The target is a CTLH domain-containing protein from Quercus.

Target sequence: MAAPNQNRELLYMITQFLEHENLTEAARTLERESCFYFNIRYFEDLVHNGSFGEAEEYVDGFTTIHENLFSTKIYFELRKQKFFETLQDGARCKALTMLIQEFGDFAPYNRSFSAEAAALLTLDDFRHHQSLAGHGDVNEARRSVMNDIRRCLHANPVFQGKLQPPNIRSTLQQAIMLANSGNNNQQQNGVGGNGCPAPPSNYNGFSFSGRN

Starting minibinder: EEEFSLNSKFFEKAFRIQLQRPNYLERTKKRFEKLLEEFDEIIKNAENEEEKEEREEEKKMLKKIIKEVLKELKERIKRYGDNDKDFEEIIKII

Every structure and effect described here is a computed prediction, plausible but untested by experiment.

## Round 1: Three phenylalanines

The binder takes F11->S, F15->V and F32->L. In helix 1, F11 rests against target F84, L120 and F126, and F15 against target A119. In helix 2, F32 meets target T122.

The mutations compromise predicted affinity, so the starting design remains the incumbent. The variant has no reliable pose, but shrinking these side chains plausibly costs hydrophobic packing. None can be blamed individually.

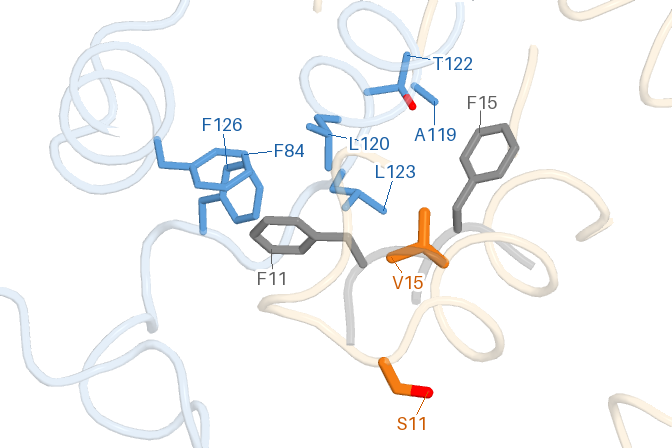
F11->S and F15->V overlaid on the earlier pose, with old side chains gray, new ones orange and target residues, including F84, A119 and L120, blue. Throughout, dashed lines are the polar contacts of just the one model drawn; a bond that most other predictions lack is treated as absent in the text.

## Round 2: Lysine to arginine

K13->R changes a helix 1 residue with no lasting target contact.

The variant should bind about as well as the incumbent, which stays. Its placement is uncertain, though exchanging positive charges at an unengaged position probably changes little.

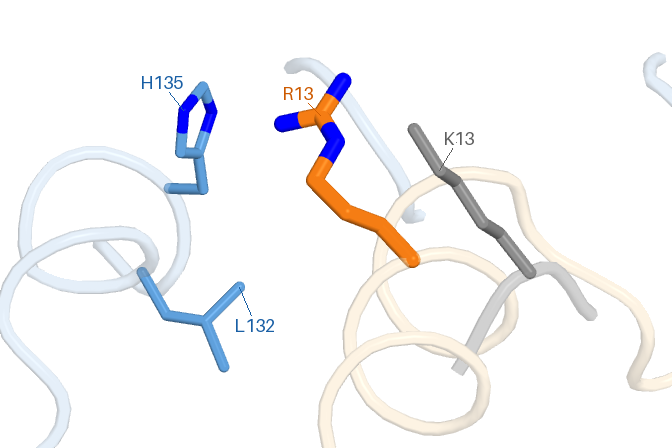
K13->R with target L132 and H135.

## Round 3: The loop and two helices

Next come F4->G, T28->Q and V69->L. In the binder's opening loop, F4 nestles among target L69, T72, K73, F76 and Y109, with a backbone hydrogen bond to N110. Binder T28 touches target T122, and V69, in helix 3, touches target A118.

The way I see it, this set is a predicted loss for binding, and it is dropped. No dependable pose emerges, but I suspect glycine leaves the aromatic ring's niche empty.

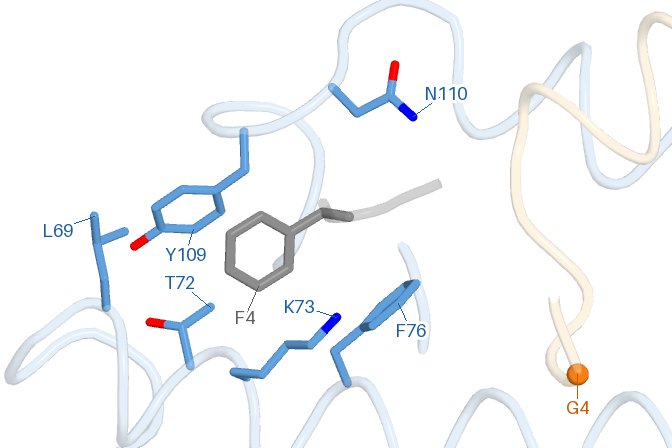
F4->G overlaid on the earlier pose, beside target L69, F76 and Y109.

## Round 4: Positions 7, 14 and 31

This round combines N7->S, A14->L and R31->V. Binder N7 lies against target E116, and A14 against target L123. From helix 2, R31 hydrogen-bonds to the target's T122 backbone and forms a salt bridge with its D124.

Taken together, the mutations appear binding-neutral in the prediction and are not kept. The new contacts are unclear, but the arginine's polar links may be dispensable.

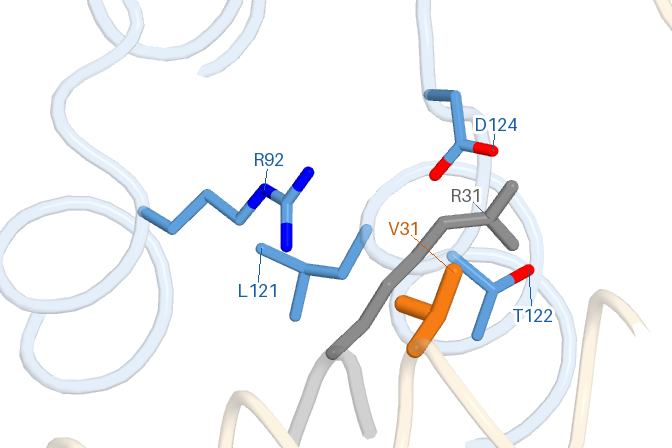
R31->V with target R92, T122 and D124.

## Round 5: Alanine and glutamate

F11->A removes the ring touching target F84, L120 and F126, while I65->E puts a charge where helix 3 grazes target L99.

The pair spares predicted affinity, and the incumbent stands. Without a trustworthy pose I can't say why, but binder F11 seems less essential than its contacts suggest.

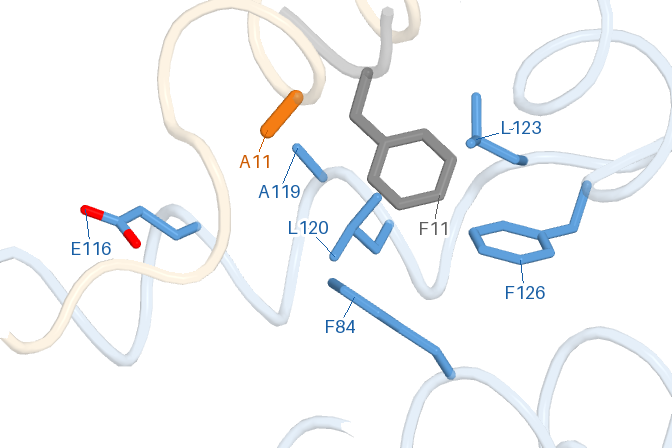
F11->A with target F84, L120 and F126.

## Round 6: Positions 4, 8 and 62

The mutations are F4->N, S8->L and L62->I. Binder F4 occupies the niche by target F76 and Y109, loop residue S8 has no regular partner, and L62 in helix 3 leans on target L96.

This variant should bind less tightly than the incumbent and is discarded. Its pose is unresolved, but both sets that remove F4 fare worse, suggesting that the niche prefers a large hydrophobic group.

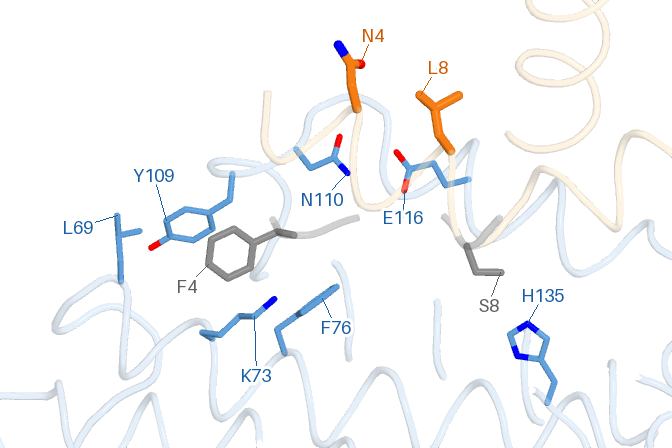
F4->N and S8->L overlaid on the earlier pose, with target F76, Y109, E116 and H135.

## Round 7: Valine and leucine

R31->V returns, now with I66->L. Binder R31 bonds to target T122 and D124, whereas I66 in helix 3 makes no consistent target contact.

I read the pair as a predicted gain for binding, and it becomes the incumbent. V31 rests on target T122 without the polar links, and L66 still has no steady partner. Binder I65 and V69 pick up target S114 and A115 respectively, while F10, F11 and T28 lose some packing. Perhaps helix 3 settles better, though neither mutation is tested alone.

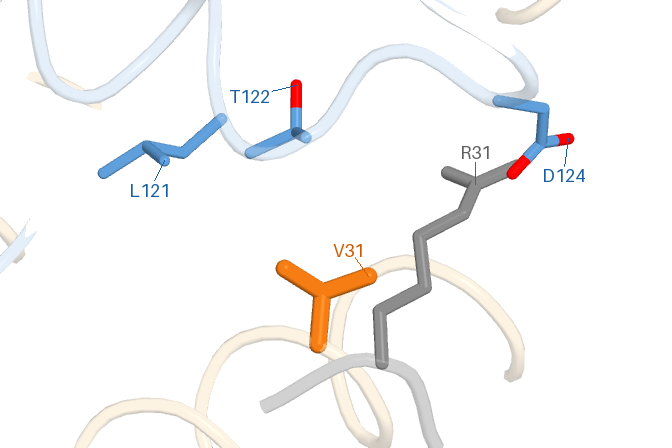
R31->V with target L121, T122 and D124.

## Round 8: Alanine to proline

A14->P alters a helix 1 residue that now touches target L123 and H129.

Taken on its own, it appears to disfavor predicted binding, so A14 stays. There is no clear pose to inspect, but proline lacks a backbone hydrogen-bond donor and may distort the helix.

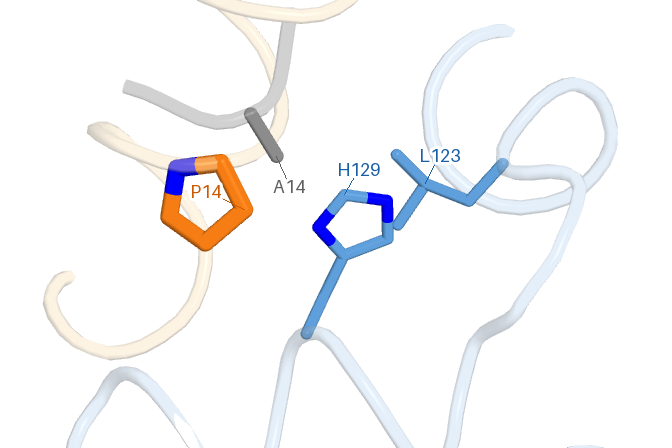
A14->P with target L123 and H129.

## Round 9: Neighbors in helix 1

A14->F comes with F15->D. Binder A14 contacts target L123 and H129, while F15 covers target A119 and L123.

The mutations weaken modelled affinity and are set aside. The geometry is uncertain. Aspartate probably suits this nonpolar patch poorly, although the added ring at position 14 could also crowd it.

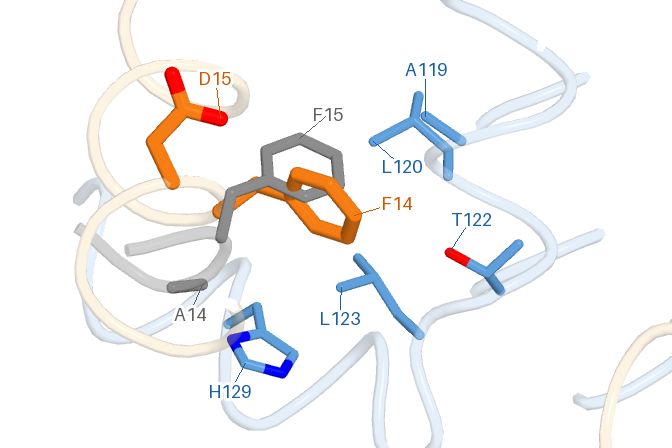
A14->F and F15->D with target A119, L123 and H129.

## Round 10: Position 15 alone

F15->A trims the binder's ring over target A119 and L123 to a methyl group.

The variant should bind less tightly than the incumbent, so F15 remains. Even without a reliable pose, this isolates the position. Alanine is comfortable in helices, so lost hydrophobic bulk is the likely cause, consistent with the valine and aspartate variants.

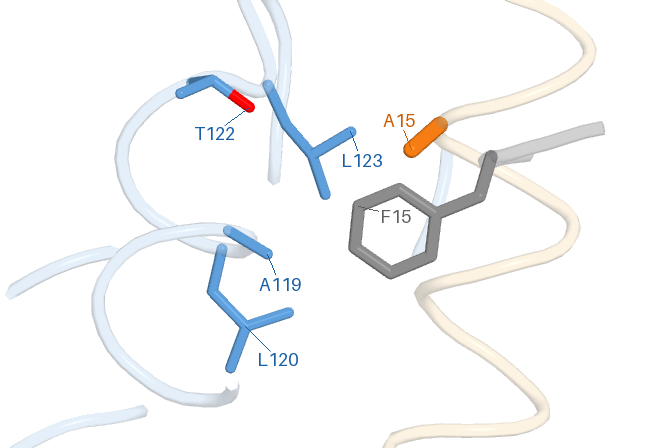
F15->A with target A119, L120 and L123.

## Round 11: Along helix 1

Here the binder takes F11->M, A14->T and Q18->T. F11 currently touches target L120, and A14 touches target L123 and H129. Q18 lies on target L123 and hydrogen-bonds to the backbone of target T122 and D124.

To my eye, this is a non-event for predicted binding, and the incumbent holds. M11 contacts target E116 and L120. T14 adds target L120 and a hydrogen bond to target H129, while T18 only skims target L123. Binder E38 also gains a salt bridge to target R92. These additions may offset the missing glutamine bonds.

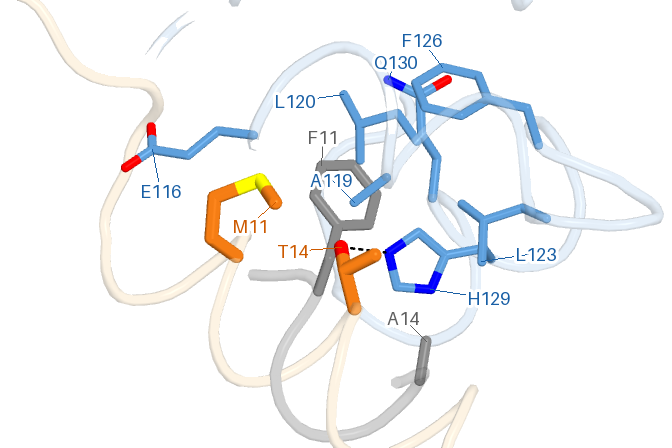
F11->M and A14->T with target E116, L120, L123 and H129.

## Round 12: The loop and helix 3

This round brings E3->P, M61->K and E72->I. Loop residue E3 makes a backbone hydrogen bond to target K73. In helix 3, M61 brushes target I100, and E72 has no lasting target partner.

As a group, they appear to favor binding strongly in the prediction, and all three enter the incumbent. P3 loses the hydrogen bond, K61 settles against target I100, and I72 reaches target A115 and E116. The loop also adjusts, with binder S5 gaining a backbone hydrogen bond to target K80 as L6 loses its own to target E116.

Isoleucine may add packing while removing a negative charge near target E116, and proline may stiffen the loop. The credit cannot be divided.

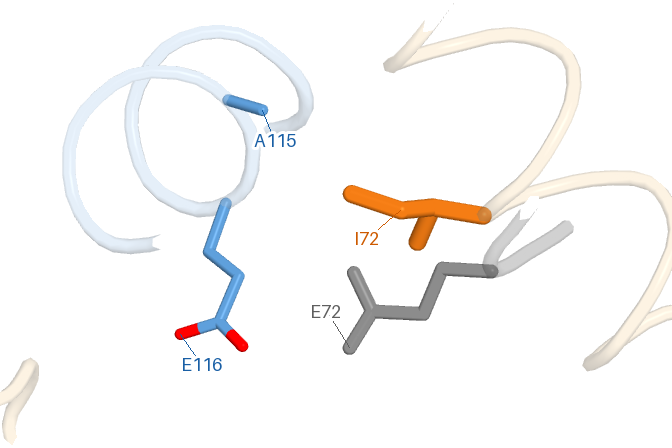
E72->I with target A115 and E116.

## Round 13: One change per helix

The mutations are Q18->F, R27->L and V69->M. Binder Q18 hydrogen-bonds to target T122 and D124, R27 forms a salt bridge with that same D124, and V69 sits on target A118 and A119.

They sharply compromise predicted affinity and are rejected. F18 lies on target T122 and L123 without hydrogen bonds, L27 disengages, M69 adds target A115, and the pose shifts. Stripping target D124 of these polar partners is a plausible cause, though the longer methionine might contribute.

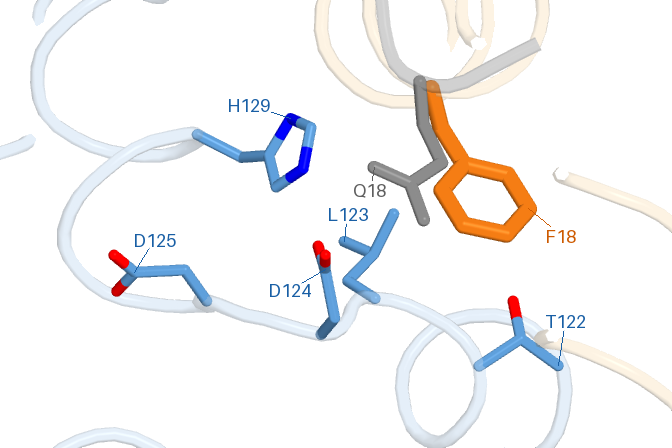
Q18->F with target T122, L123 and D124.

## Round 14: Leucine and tyrosine

S5->L accompanies Q18->Y. Binder S5 has a backbone hydrogen bond to target K80, and Q18 has its bonds to target T122 and D124.

This variant should bind far less tightly than the incumbent, which is retained. L5 only grazes target F76, K80 and N110, and Y18 simply leans on target L123. Both positions lose their hydrogen bonds, and the extra bulk apparently cannot compensate.

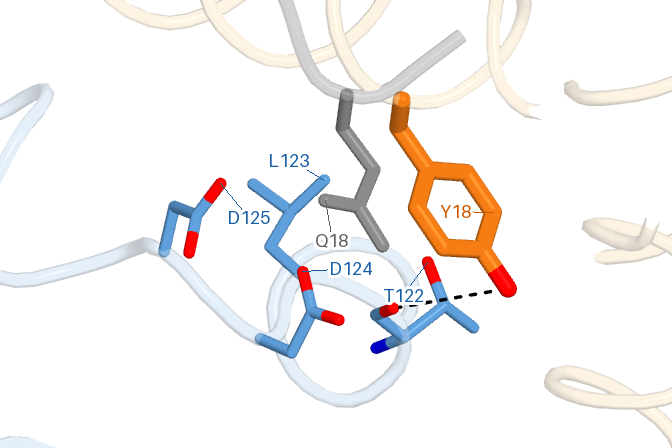
Q18->Y with target T122, L123 and D124.

## Round 15: Positions 18, 38 and 55

Q18->G joins E38->D and R55->F. Binder Q18 engages target T122 through D124, E38 in helix 2 touches target C93, and R55 in helix 3 skims target T97 and Q101.

As I see it, the set is a loss for predicted binding, and it goes no further. G18 hardly reaches target L123, D38 keeps target C93, and F55 finds no steady partner. The missing glutamine bonds are again suspect, and glycine may also loosen helix 1.

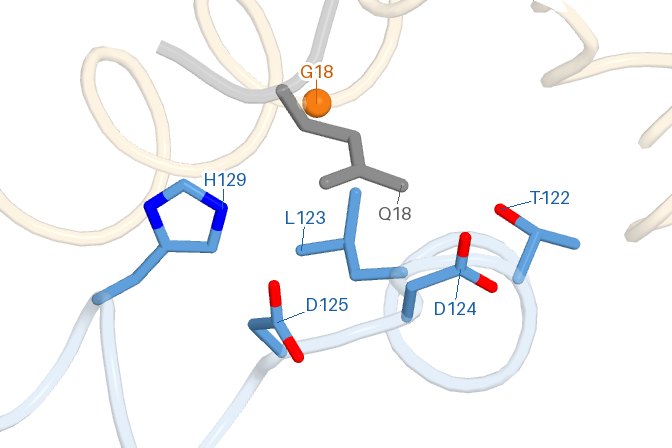
Q18->G with target T122, L123 and D124.

## Round 16: Phenylalanine and isoleucine

L6->F is paired with Q18->I. Loop residue L6 tucks against target F84, F113, E116 and A117, while Q18 bonds to target T122 and D124.

Together they appear to disfavor modelled binding, and neither is kept. F6 trades target F84 for K80, F83 and L120, and I18 retains only packing against target L123. Lost hydrogen bonds could explain this too, leaving the effect of F6 unknown.

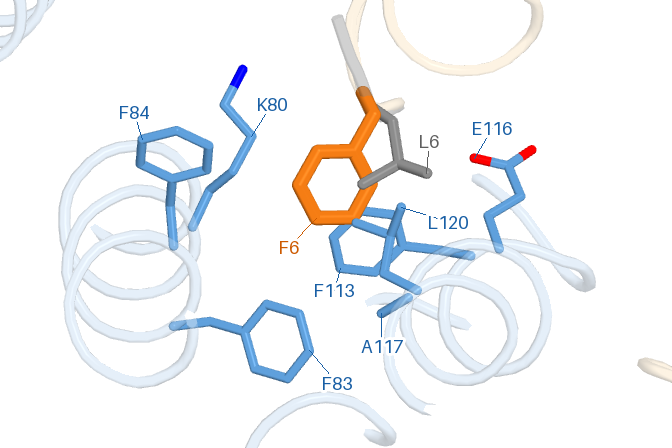
L6->F with target K80, F83, F84 and F113.

## Round 17: Leucine to glycine

L62->G removes a helix 3 side chain that rests on target L96.

The mutation greatly boosts predicted affinity and joins the incumbent. G62 makes only glancing contact with target L96 and I100, but helix 2 gains packing: binder F39 on target L96, F32 on target T122, and R27 on target D124. Glycine usually destabilizes helices, yet here the vacated space may let helix 2 sit closer to the target.

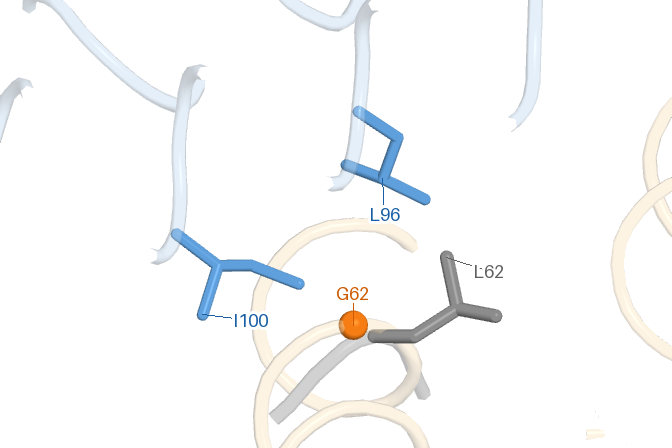
L62->G with target L96 and I100.

## The resulting design

The overall best is the round 17 design, predicted to bind far better than the start, with a confidently modelled interface. It carries E3->P, R31->V, M61->K, L62->G, I66->L and E72->I.

Final sequence: EEPFSLNSKFFEKAFRIQLQRPNYLERTKKVFEKLLEEFDEIIKNAENEEEKEEREEEKKKGKKILKEVLKILKERIKRYGDNDKDFEEIIKII

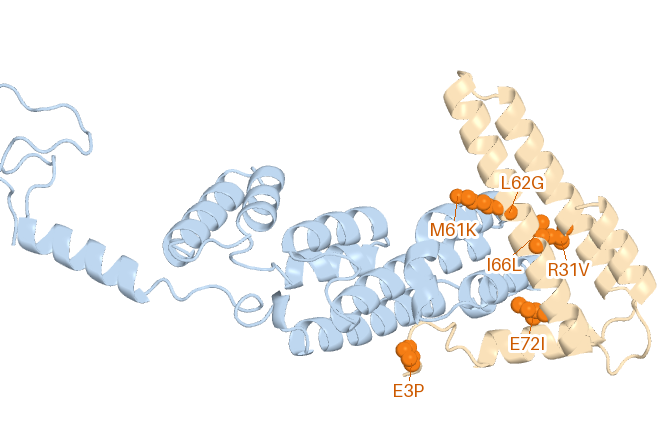
The final complex, with the target pale blue, the binder pale orange and side chains that differ from the start as orange spheres.

## What this target wants

The predictions favor large hydrophobic side chains at binder position 15, over target A119, L120 and L123, and at position 4, beside target F76 and Y109. The evidence is direct for F15 and comes only from combined mutations for F4. Binder L6 and F11 cover the patch around target F84 and L120, although position 11 seems tolerant of alanine or methionine.

Around target T122 and D124, they favor polar partners: binder Q18 and Y24 supply hydrogen bonds, and R21 and R27 supply salt bridges. Every set replacing Q18 fares worse except the one with threonine, which gains polar contacts elsewhere.

Along helix 3, the favored design has a compact V69 against target A118 and A119, a hydrophobic I72 by target A115 and E116, and K61 against target I100. Position 62 does best as glycine, apparently leaving room for binder F39 to reach target L96.

The predictions argue against shrinking F4 or F15, placing proline at position 14, keeping a bulky residue at 62, or exchanging Q18 for glycine or a large hydrophobic side chain.